Q: What chemical problem does this site pose for a nanobody?

A: The target, an EthD domain-containing protein from a candidate division KSB1 bacterium, presents greasy leucines and phenylalanines among charged side chains on helices and neighbouring strands. A binder has to cover the former without stranding the latter. Every structure and effect described here comes from computation, not measurement.

Q: These are the starting sequences.

Target: MTQQTVASSIQPLHHLYIIRNPGAVARFLENHSAILSSTLIEARRKIESHFGSQSPVILEVMRDPELHDFATLFVYGKTSLSPDEAGKRLRQFDREWFLKQSHAVLELLNFDVEYE

Nanobody: QVQLQESGGGLVQAGGSLRLSCAASGTSESEYFMGWYRQAPGKEREFVAAIDDDGDTDYADSVKGRFTISRDNAKNTVYLQMNSLKPEDTAVYYCAVVIFGSNGFRRSIYWGQGTQVTVSS

Modelled complex:
């Protein structure tokens, strides 16, 4: 029986997200447990609830250019909505779900949109 | 730089009330949430209440009907009115400000230092 690898920690996510630089994402999740993986499964449903089911959603590890060791896993919803409407939906998503997550999740995940 | 100054914590009897305040300074962003979280000893920090810049609010189920969040935009201050306090509300209460990105800038969460609330039975 093969020891579960970094790649297998992201296998459920490939059905839900476009994963940019999967090695970096897998390493990030390795350090922050399966709790973040289950959170990302739930987040996909909440993104659909607020932005619609057809929008592609992207995972990407981002590092702060001024804080070299600070990294965050970003979740981007691609959207054709106007900036005003996308902003309203992102704020509703934050209020109704994201801001209620654990402190660890709030420090390690972030959510935004990308415009088509 | 965003700075948060919390006040209003203390010791109170069960059934009593407290009002927490948090003044934010150093923010130039026009769209953000302000909120309260709490951390009991040995527990994870948990969400209590949030209010956005349009005045829309949300609450944890455990505090609905007892706590009221409000904000004074002129003073850049968020308040938490806590009524009908229970021993289970005993925690360090943290103010948080969520500033939304404006350029592709990342959304950021800033935390206060915390203020202790102790509810005696």
């Amino acid at each position: 029986m093969t020891q579960q690898t970094v790649a297998s920690s992201i296998q459920p996510l490939h059905h839900l997200y476009i994963i940019r630089n999967p090695g970096a994402v897998a390493r990030f999740l390795e350090n922050h447990s399966a709790i973040l993986s289950s959170t990302l499964i739930e987040a996909r449903r909440k993104i659909e609830s607020h932005f619609g089911s057809q929008s592609p959603v992207i995972l990407e590890v981002m590092r702060d250019p001024e804080l070299h060791d600070f990294a965050t896993l970003f979740v981007y919803g691609k959207t054709s909505l106007s900036p005003d409407e996308a902003g309203k939906r992102l704020r509703q998503f934050d209020r109704e779900w994201f801001l209620k997550q654990s402190h660890a999740v709030l420090e390690l995940l972030n959510f935004d949109v990308e415009y088509e | 730089q965003v700075q948060l100054q919390e006040s209003g914590g203390g010791l109170v009897q069960a059934g009593g009330s407290l009002r927490l305040s948090c003044a934010a300074s150093g923010t130039s962003e026009s769209e953000y949430f302000m909120g309260w979280y709490r951390q009991a000893p040995g527990k994870e920090r948990e969400f209590v209440a949030a209010i956005d810049d349009d005045g829309d609010t949300d609450y944890a189920d455990s505090v609905k009907g007892r706590f009221t969040i409000s904000r004074d935009n002129a003073k850049n201050t968020v308040y938490l009115q806590m009524n009908s306090l229970k021993p289970e509300d005993t925690a360090v209460y943290y103010c948080a400000v969520v500033i939304f990105g404006s350029n592709g800038f990342r959304r950021s969460i800033y935390w206060g230092q915390g203020t202790q609330v102790t509810v005696s039975s």

How are residues identified?

A: Numbering is sequential along each chain, not by an antibody scheme. Edited residues are the binder's, and the residues they touch are the target's.

Q: The first trial is Glu31→Val + Arg107→Tyr. In CDR3, Arg107 salt-bridges Asp94, packs against Phe98 and hydrogen-bonds to Asn110 and Phe111; Glu31 has no steady contact. Is this likely to hurt?

A: No, the predicted interaction stays about the same, so the start remains the working design. Tyr107 lies against target Phe98 and Asn110, and new packing by binder Phe105 may offset the lost salt bridge.

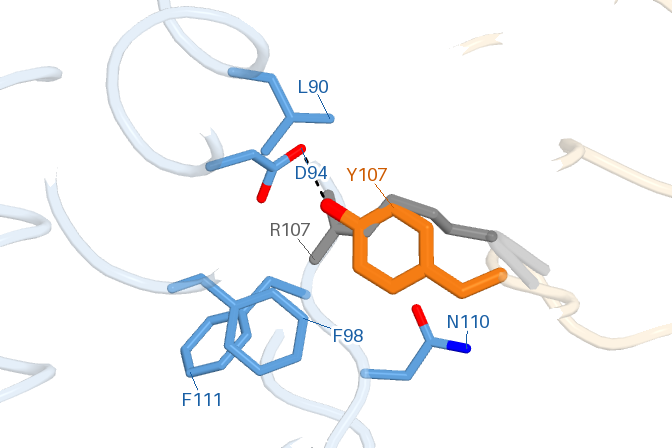
Arg107→Tyr near target Asp94, Phe98 and Asn110, with the old side chain gray, the new orange and target residues blue. Only one of the repeated predictions is pictured each time, with dashes for its possible hydrogen bonds; the text follows the consensus of the predictions, so the two can differ.

Q: Is complex formation favoured by Phe33→Glu + Ile109→Ser? Phe33, in CDR1, covers Arg91, Asp94, Arg95 and Leu99, while Ile109 meets Leu106.

A: It is strongly disfavoured in the prediction. Glu33 pairs with Arg95, but Ser109 only grazes the leucines and the pose shifts. One salt bridge probably cannot replace two hydrophobic contacts.

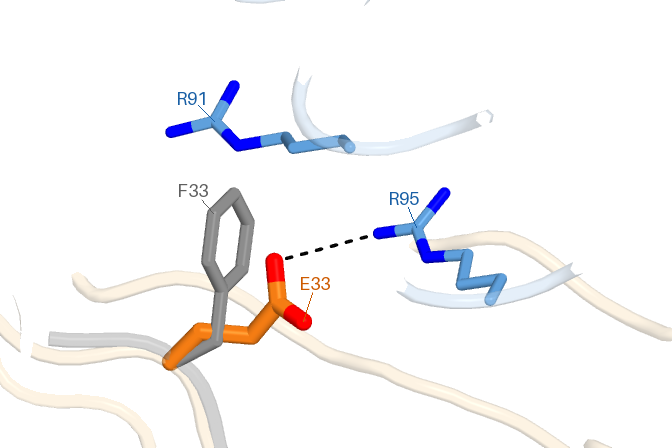
Phe33→Glu by target Arg91 and Arg95, with the old binder overlaid on the new pose.

Q: Asp56 rests on Arg95, Val98 rests on Leu99, and Phe105 brushes Asp112. Does Asp56→Ile + Val98→Phe + Phe105→Lys hold on as well?

A: Yes, it is predicted to hold better, and becomes the working design. Binder Phe98 reaches target Phe98, Leu99 and Leu106, while Ile56 and Lys105 touch little. Filling that hydrophobic patch is a plausible reason, though no edit is isolated.

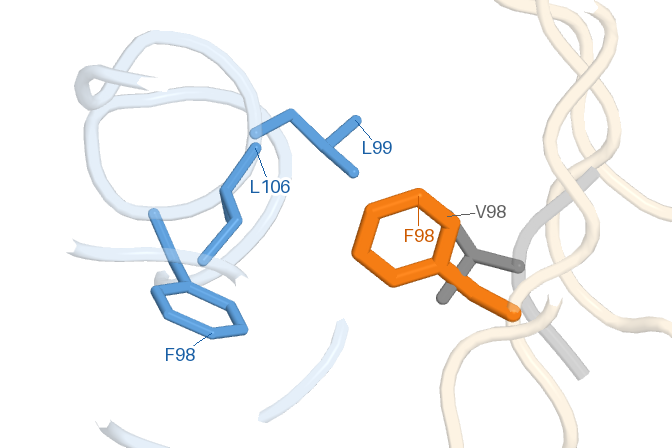
Val98→Phe among target Phe98, Leu99 and Leu106.

Q: Would Tyr32→Asp + Asp53→Val + Ile109→Trp be a stronger or weaker candidate? Tyr32 hydrogen-bonds to Asp94, Asp53 salt-bridges Arg91, and Ile109 touches Phe98 and Leu106.

A: Neither; it is modelled as equivalent and left behind. Trp109 covers Leu99 and Leu106 as binder Phe98 loses them, perhaps an even trade. Asp32 sits near the like-charged Asp94 without a net penalty.

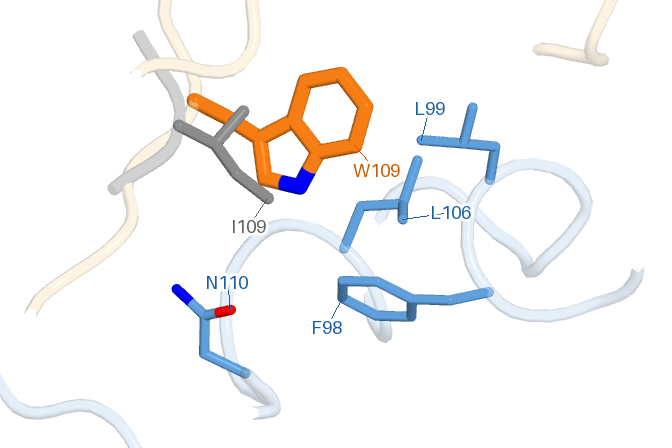
Ile109→Trp beside target Phe98, Leu99 and Leu106.

Q: Phe33 packs against Arg91, Asp94 and Leu99. With Phe33→Thr + Asp53→Ser, which also removes the acid facing Arg91, would binding suffer?

A: No, predicted binding holds steady, and neither edit is kept. Both smaller residues scarcely reach the target, but binder Glu31 now pairs with Arg91, which may compensate.

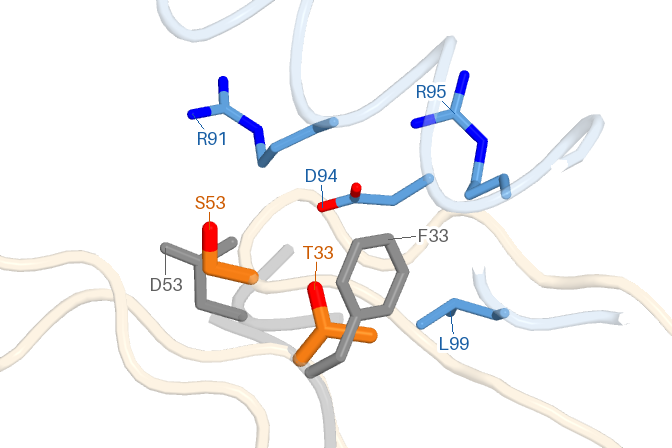
Phe33→Thr + Asp53→Ser near target Arg91, Arg95 and Leu99.

Q: Is Glu31→Val + Thr57→Pro + Arg107→Tyr likely to hurt? Only Arg107 has steady contacts, with Leu90, Asp94, Asn110 and Phe111.

A: No, it should help, and all three are carried forward. The pose shifts, Tyr107 packs against target Phe98, and binder Arg106 takes over the Asp94 salt bridge. The edits at 31 and 107 were neutral earlier, so the gain may depend on Pro57 or the altered background.

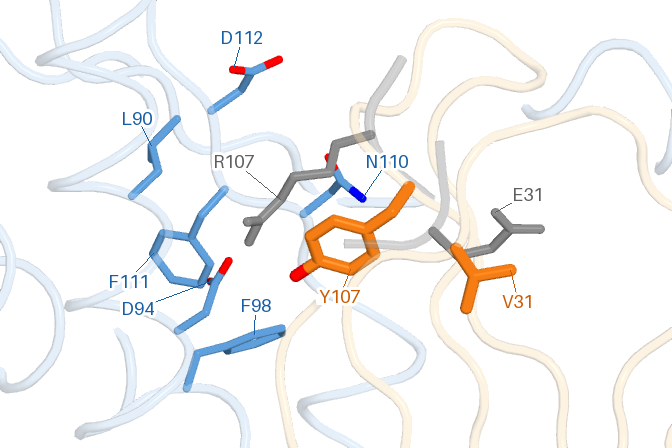
Arg107→Tyr + Glu31→Val, with target Asp94, Phe98 and Asn110.

Q: Asp58 pairs with Lys100, Arg106 pairs with Asp94 and Asp112, and Ile109 covers Leu106. Does Asp58→Phe + Arg106→Asn + Ile109→Thr favour the complex?

A: The prediction disfavours it heavily. Phe58 lies on Arg95, Asn106 moves to Phe74, and Thr109 hardly reaches Leu106. Losing salt bridges and hydrophobic cover together is the likely cost.

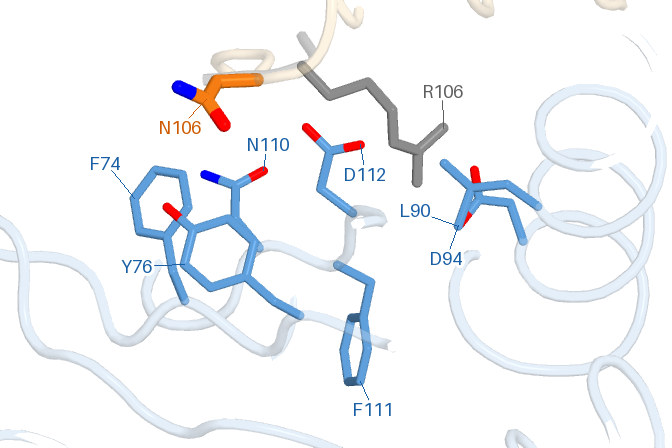
Arg106→Asn near target Phe74, Asp94 and Asp112.

Q: In CDR2, Ile56 leans on Arg95 and Tyr59 skims Lys100. Does Ile56→Tyr + Tyr59→Asp hold on as well?

A: Just as well, by prediction, so nothing changes. Tyr56 also leans on Arg95 and Asp59 finds no partner, suggesting tolerant edge positions.

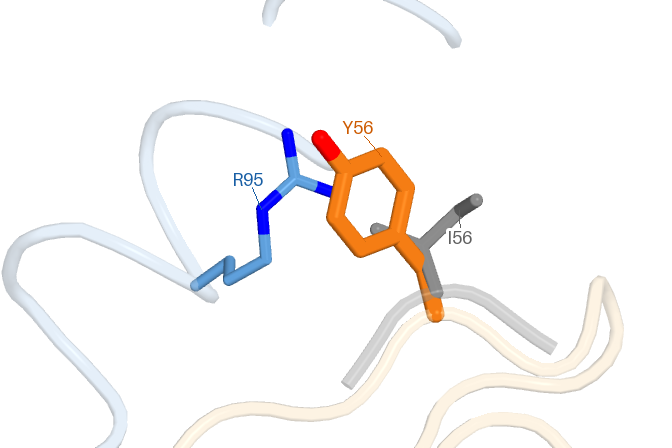
Ile56→Tyr beside target Arg95.

Q: Would Asp58→Glu + Arg106→Pro be stronger or weaker? These residues currently salt-bridge Lys100 and the Asp94 and Asp112 pair, respectively.

A: It seems equivalent in the model and is not adopted. Glu58 keeps its bridge, and Pro106 packs against Phe74 and Asn110. The arginine's charge pairs are apparently replaceable, perhaps by this packing and a stiffer loop.

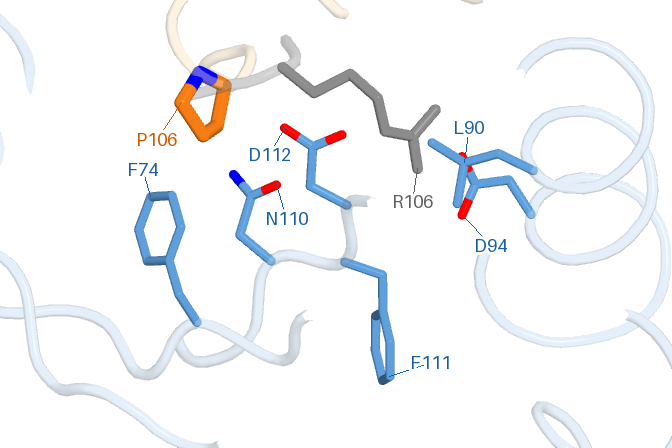
Arg106→Pro near target Phe74, Asp94, Asn110 and Asp112.

Q: Asp52 pairs with Arg95, Asp53 pairs with Arg91, and Ile109 touches Leu106. Would binding suffer with Asp52→Glu + Asp53→Gly + Ile109→Leu?

A: No, it is expected to hold steady, and the working design stands. Glu52 picks up Arg91 and Leu109 still covers Leu106, so similar chemistry seems to stand in.

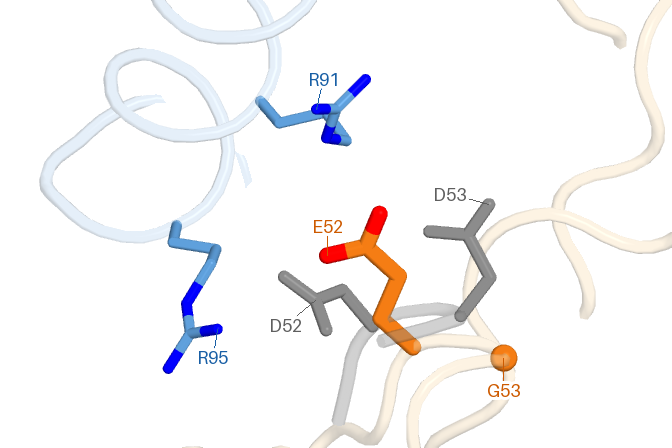
Asp52→Glu + Asp53→Gly facing target Arg91 and Arg95.

Q: Is Glu29→Asn + Asn103→Gly likely to hurt? Glu29 has no steady partner, and Asn103 just brushes Asp64.

A: No, the interaction probably stays the same, and neither is retained. The new residues make no lasting contact, and there seems to have been little to lose.

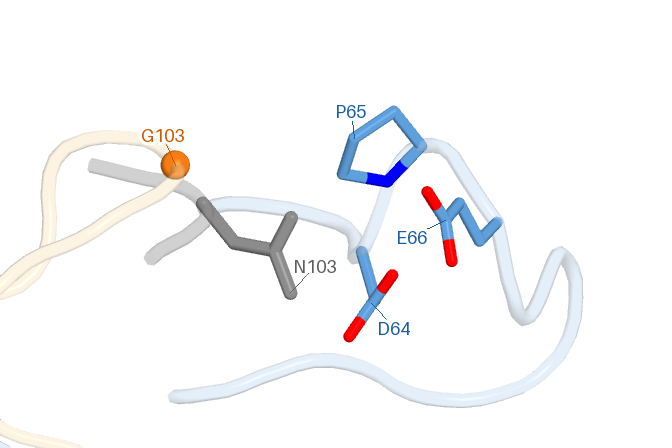
Asn103→Gly near target Asp64, Pro65 and Glu66.

Q: Asp53 salt-bridges Arg91, and Tyr107 packs against target Phe98. Is complex formation favoured by Asp53→Phe + Tyr107→Asn?

A: It is predicted to be disfavoured. Phe53 finds no partner, and Asn107 hydrogen-bonds to Asn110 but leaves Phe98. The added polar contact probably cannot repay the lost ring packing and salt bridge.

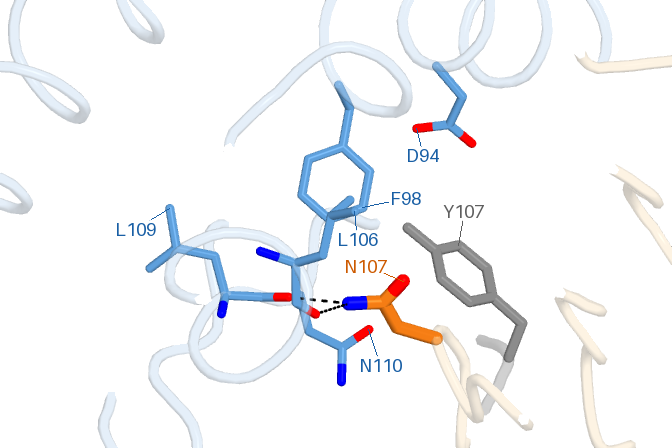
Tyr107→Asn near target Asp94, Phe98 and Asn110.

Q: Tyr32 touches Arg91 and hydrogen-bonds to Asp94; Asp58 touches Arg95 and pairs with Lys100. Does Tyr32→Ile + Asp58→Ala hold on as well?

A: Yes, even better in the prediction, making it the working design. Ile32 and Ala58 keep only the packing against the arginines. Binder Phe98 regains Leu106, and binder Gly104 and Arg106 form backbone hydrogen bonds to Asn110, so the benefit may come indirectly from better seating of CDR3.

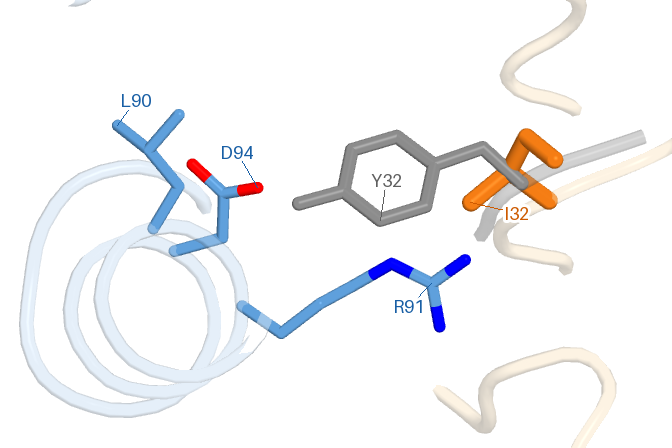
Tyr32→Ile beside target Leu90, Arg91 and Asp94.

Q: Would Phe33→Ile + Ala50→Arg + Phe98→Val be stronger or weaker? Phe33 spans Arg91 to Leu99, Ala50 grazes Leu99, and binder Phe98 covers Leu99 and Leu106.

A: Far weaker, the model suggests. Arg50 hydrogen-bonds to the backbone of Lys100 and Gln101, but the pose shifts and binder Tyr37 loses both leucines. Shrinking two rings while inserting a long, charged residue probably disrupts the hydrophobic centre.

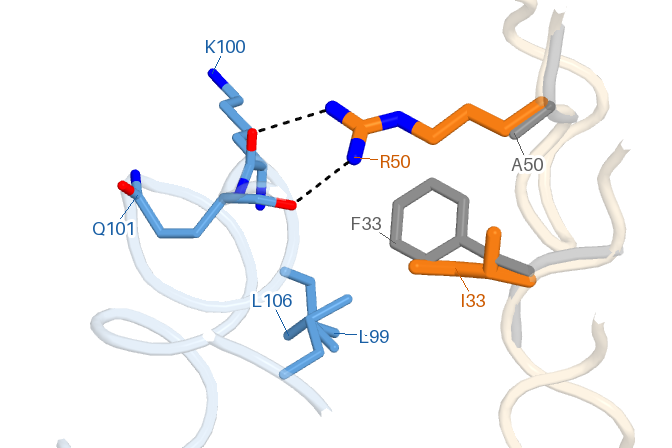
Phe33→Ile + Ala50→Arg near target Leu99, Lys100 and Gln101, with the old binder overlaid on the new pose.

Q: Binder Phe98 and Ile109 share target Leu106, while Arg106 engages Asp94, Asn110 and Phe111. Would binding suffer with Phe98→Met + Arg106→Phe + Ile109→Leu?

A: Yes, predicted binding suffers. Met98 makes only glancing contacts, and Phe106 turns toward Met62, Asp64 and Phe74 in a shifted pose. Leu109 keeps its contact and was tolerated before, so suspicion falls on the other two.

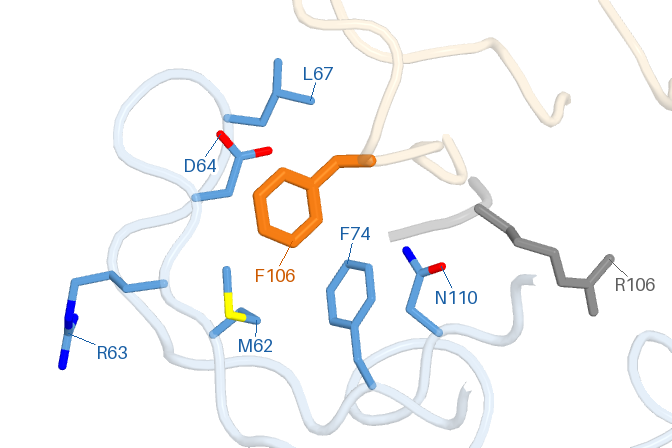
Arg106→Phe near target Met62, Asp64 and Phe74, with the old binder overlaid on the new pose.

Q: Is Asp53→Phe + Tyr59→Phe likely to hurt? Asp53 pairs with Arg91, and Tyr59 skims Lys100.

A: No, the computed interaction is much the same, and the edits are not kept. Phe53 packs against Arg91, and Phe59 still skims Lys100. This hints that Asn107 drove the earlier loss involving Phe53, although the background differs.

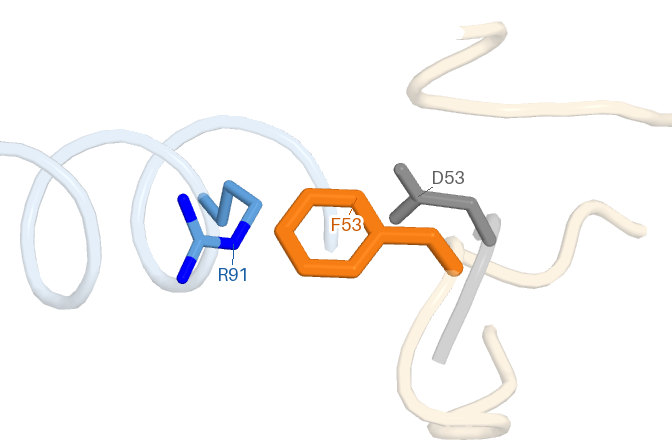
Asp53→Phe beside target Arg91.

Q: Asp52 salt-bridges Arg91 and Arg95, and Arg106 holds Asp94, Asn110 and Phe111. Does Asp52→Tyr + Arg106→His favour the complex?

A: It is sharply disfavoured in the model. The pose shifts, Tyr52 takes over contacts from binder Phe33, and His106 keeps only Phe74. Crowding and the simultaneous loss of both sets of charge pairs may be responsible.

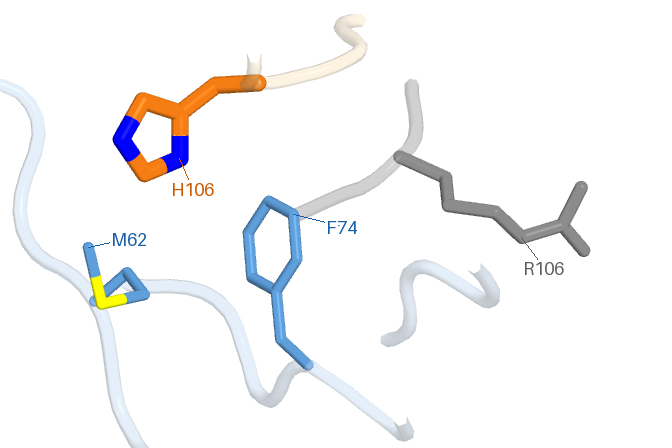
Arg106→His near target Met62 and Phe74, with the old binder overlaid on the new pose.

Q: Which design is best overall?

A: The one carrying Glu31→Val + Tyr32→Ile + Asp56→Ile + Thr57→Pro + Asp58→Ala + Val98→Phe + Phe105→Lys + Arg107→Tyr. It is predicted to be far better than the start, with a confidently modelled interface.

Final nanobody: QVQLQESGGGLVQAGGSLRLSCAASGTSESVIFMGWYRQAPGKEREFVAAIDDDGIPAYADSVKGRFTISRDNAKNTVYLQMNSLKPEDTAVYYCAVFIFGSNGKRYSIYWGQGTQVTVSS

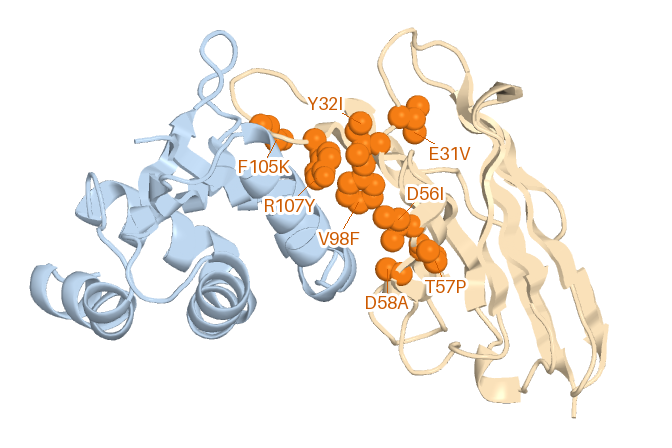
The final complex, with the target pale blue, the binder pale orange and side chains that differ from the start as orange spheres.

Q: What does this target want from a binder?

A: The predictions favour hydrophobic cover over target Phe98, Leu99 and Leu106, supplied by rings at binder 98 and 107 and a sizeable nonpolar residue at 109. Framework Tyr37, Phe47 and Trp111 extend that surface. Phe33 adds to it, though threonine there is tolerated in one combination.

Around this centre, they favour an acid at binder 52 facing target Arg91 and Arg95, and CDR3 backbone hydrogen bonds to target Asn110 and Phe111. At binder 106, arginine suits target Asp94, and proline is the only replacement tried without a loss. Binder 53, 56 and 59 are permissive, and the salt bridge from 58 is dispensable.

The changes to avoid are small polar residues at binder 107 or 109, giving up the ring at 98, and bulky residues at 50 or 52. Each appears in a predicted loss, but always alongside other edits, so individual blame remains an inference.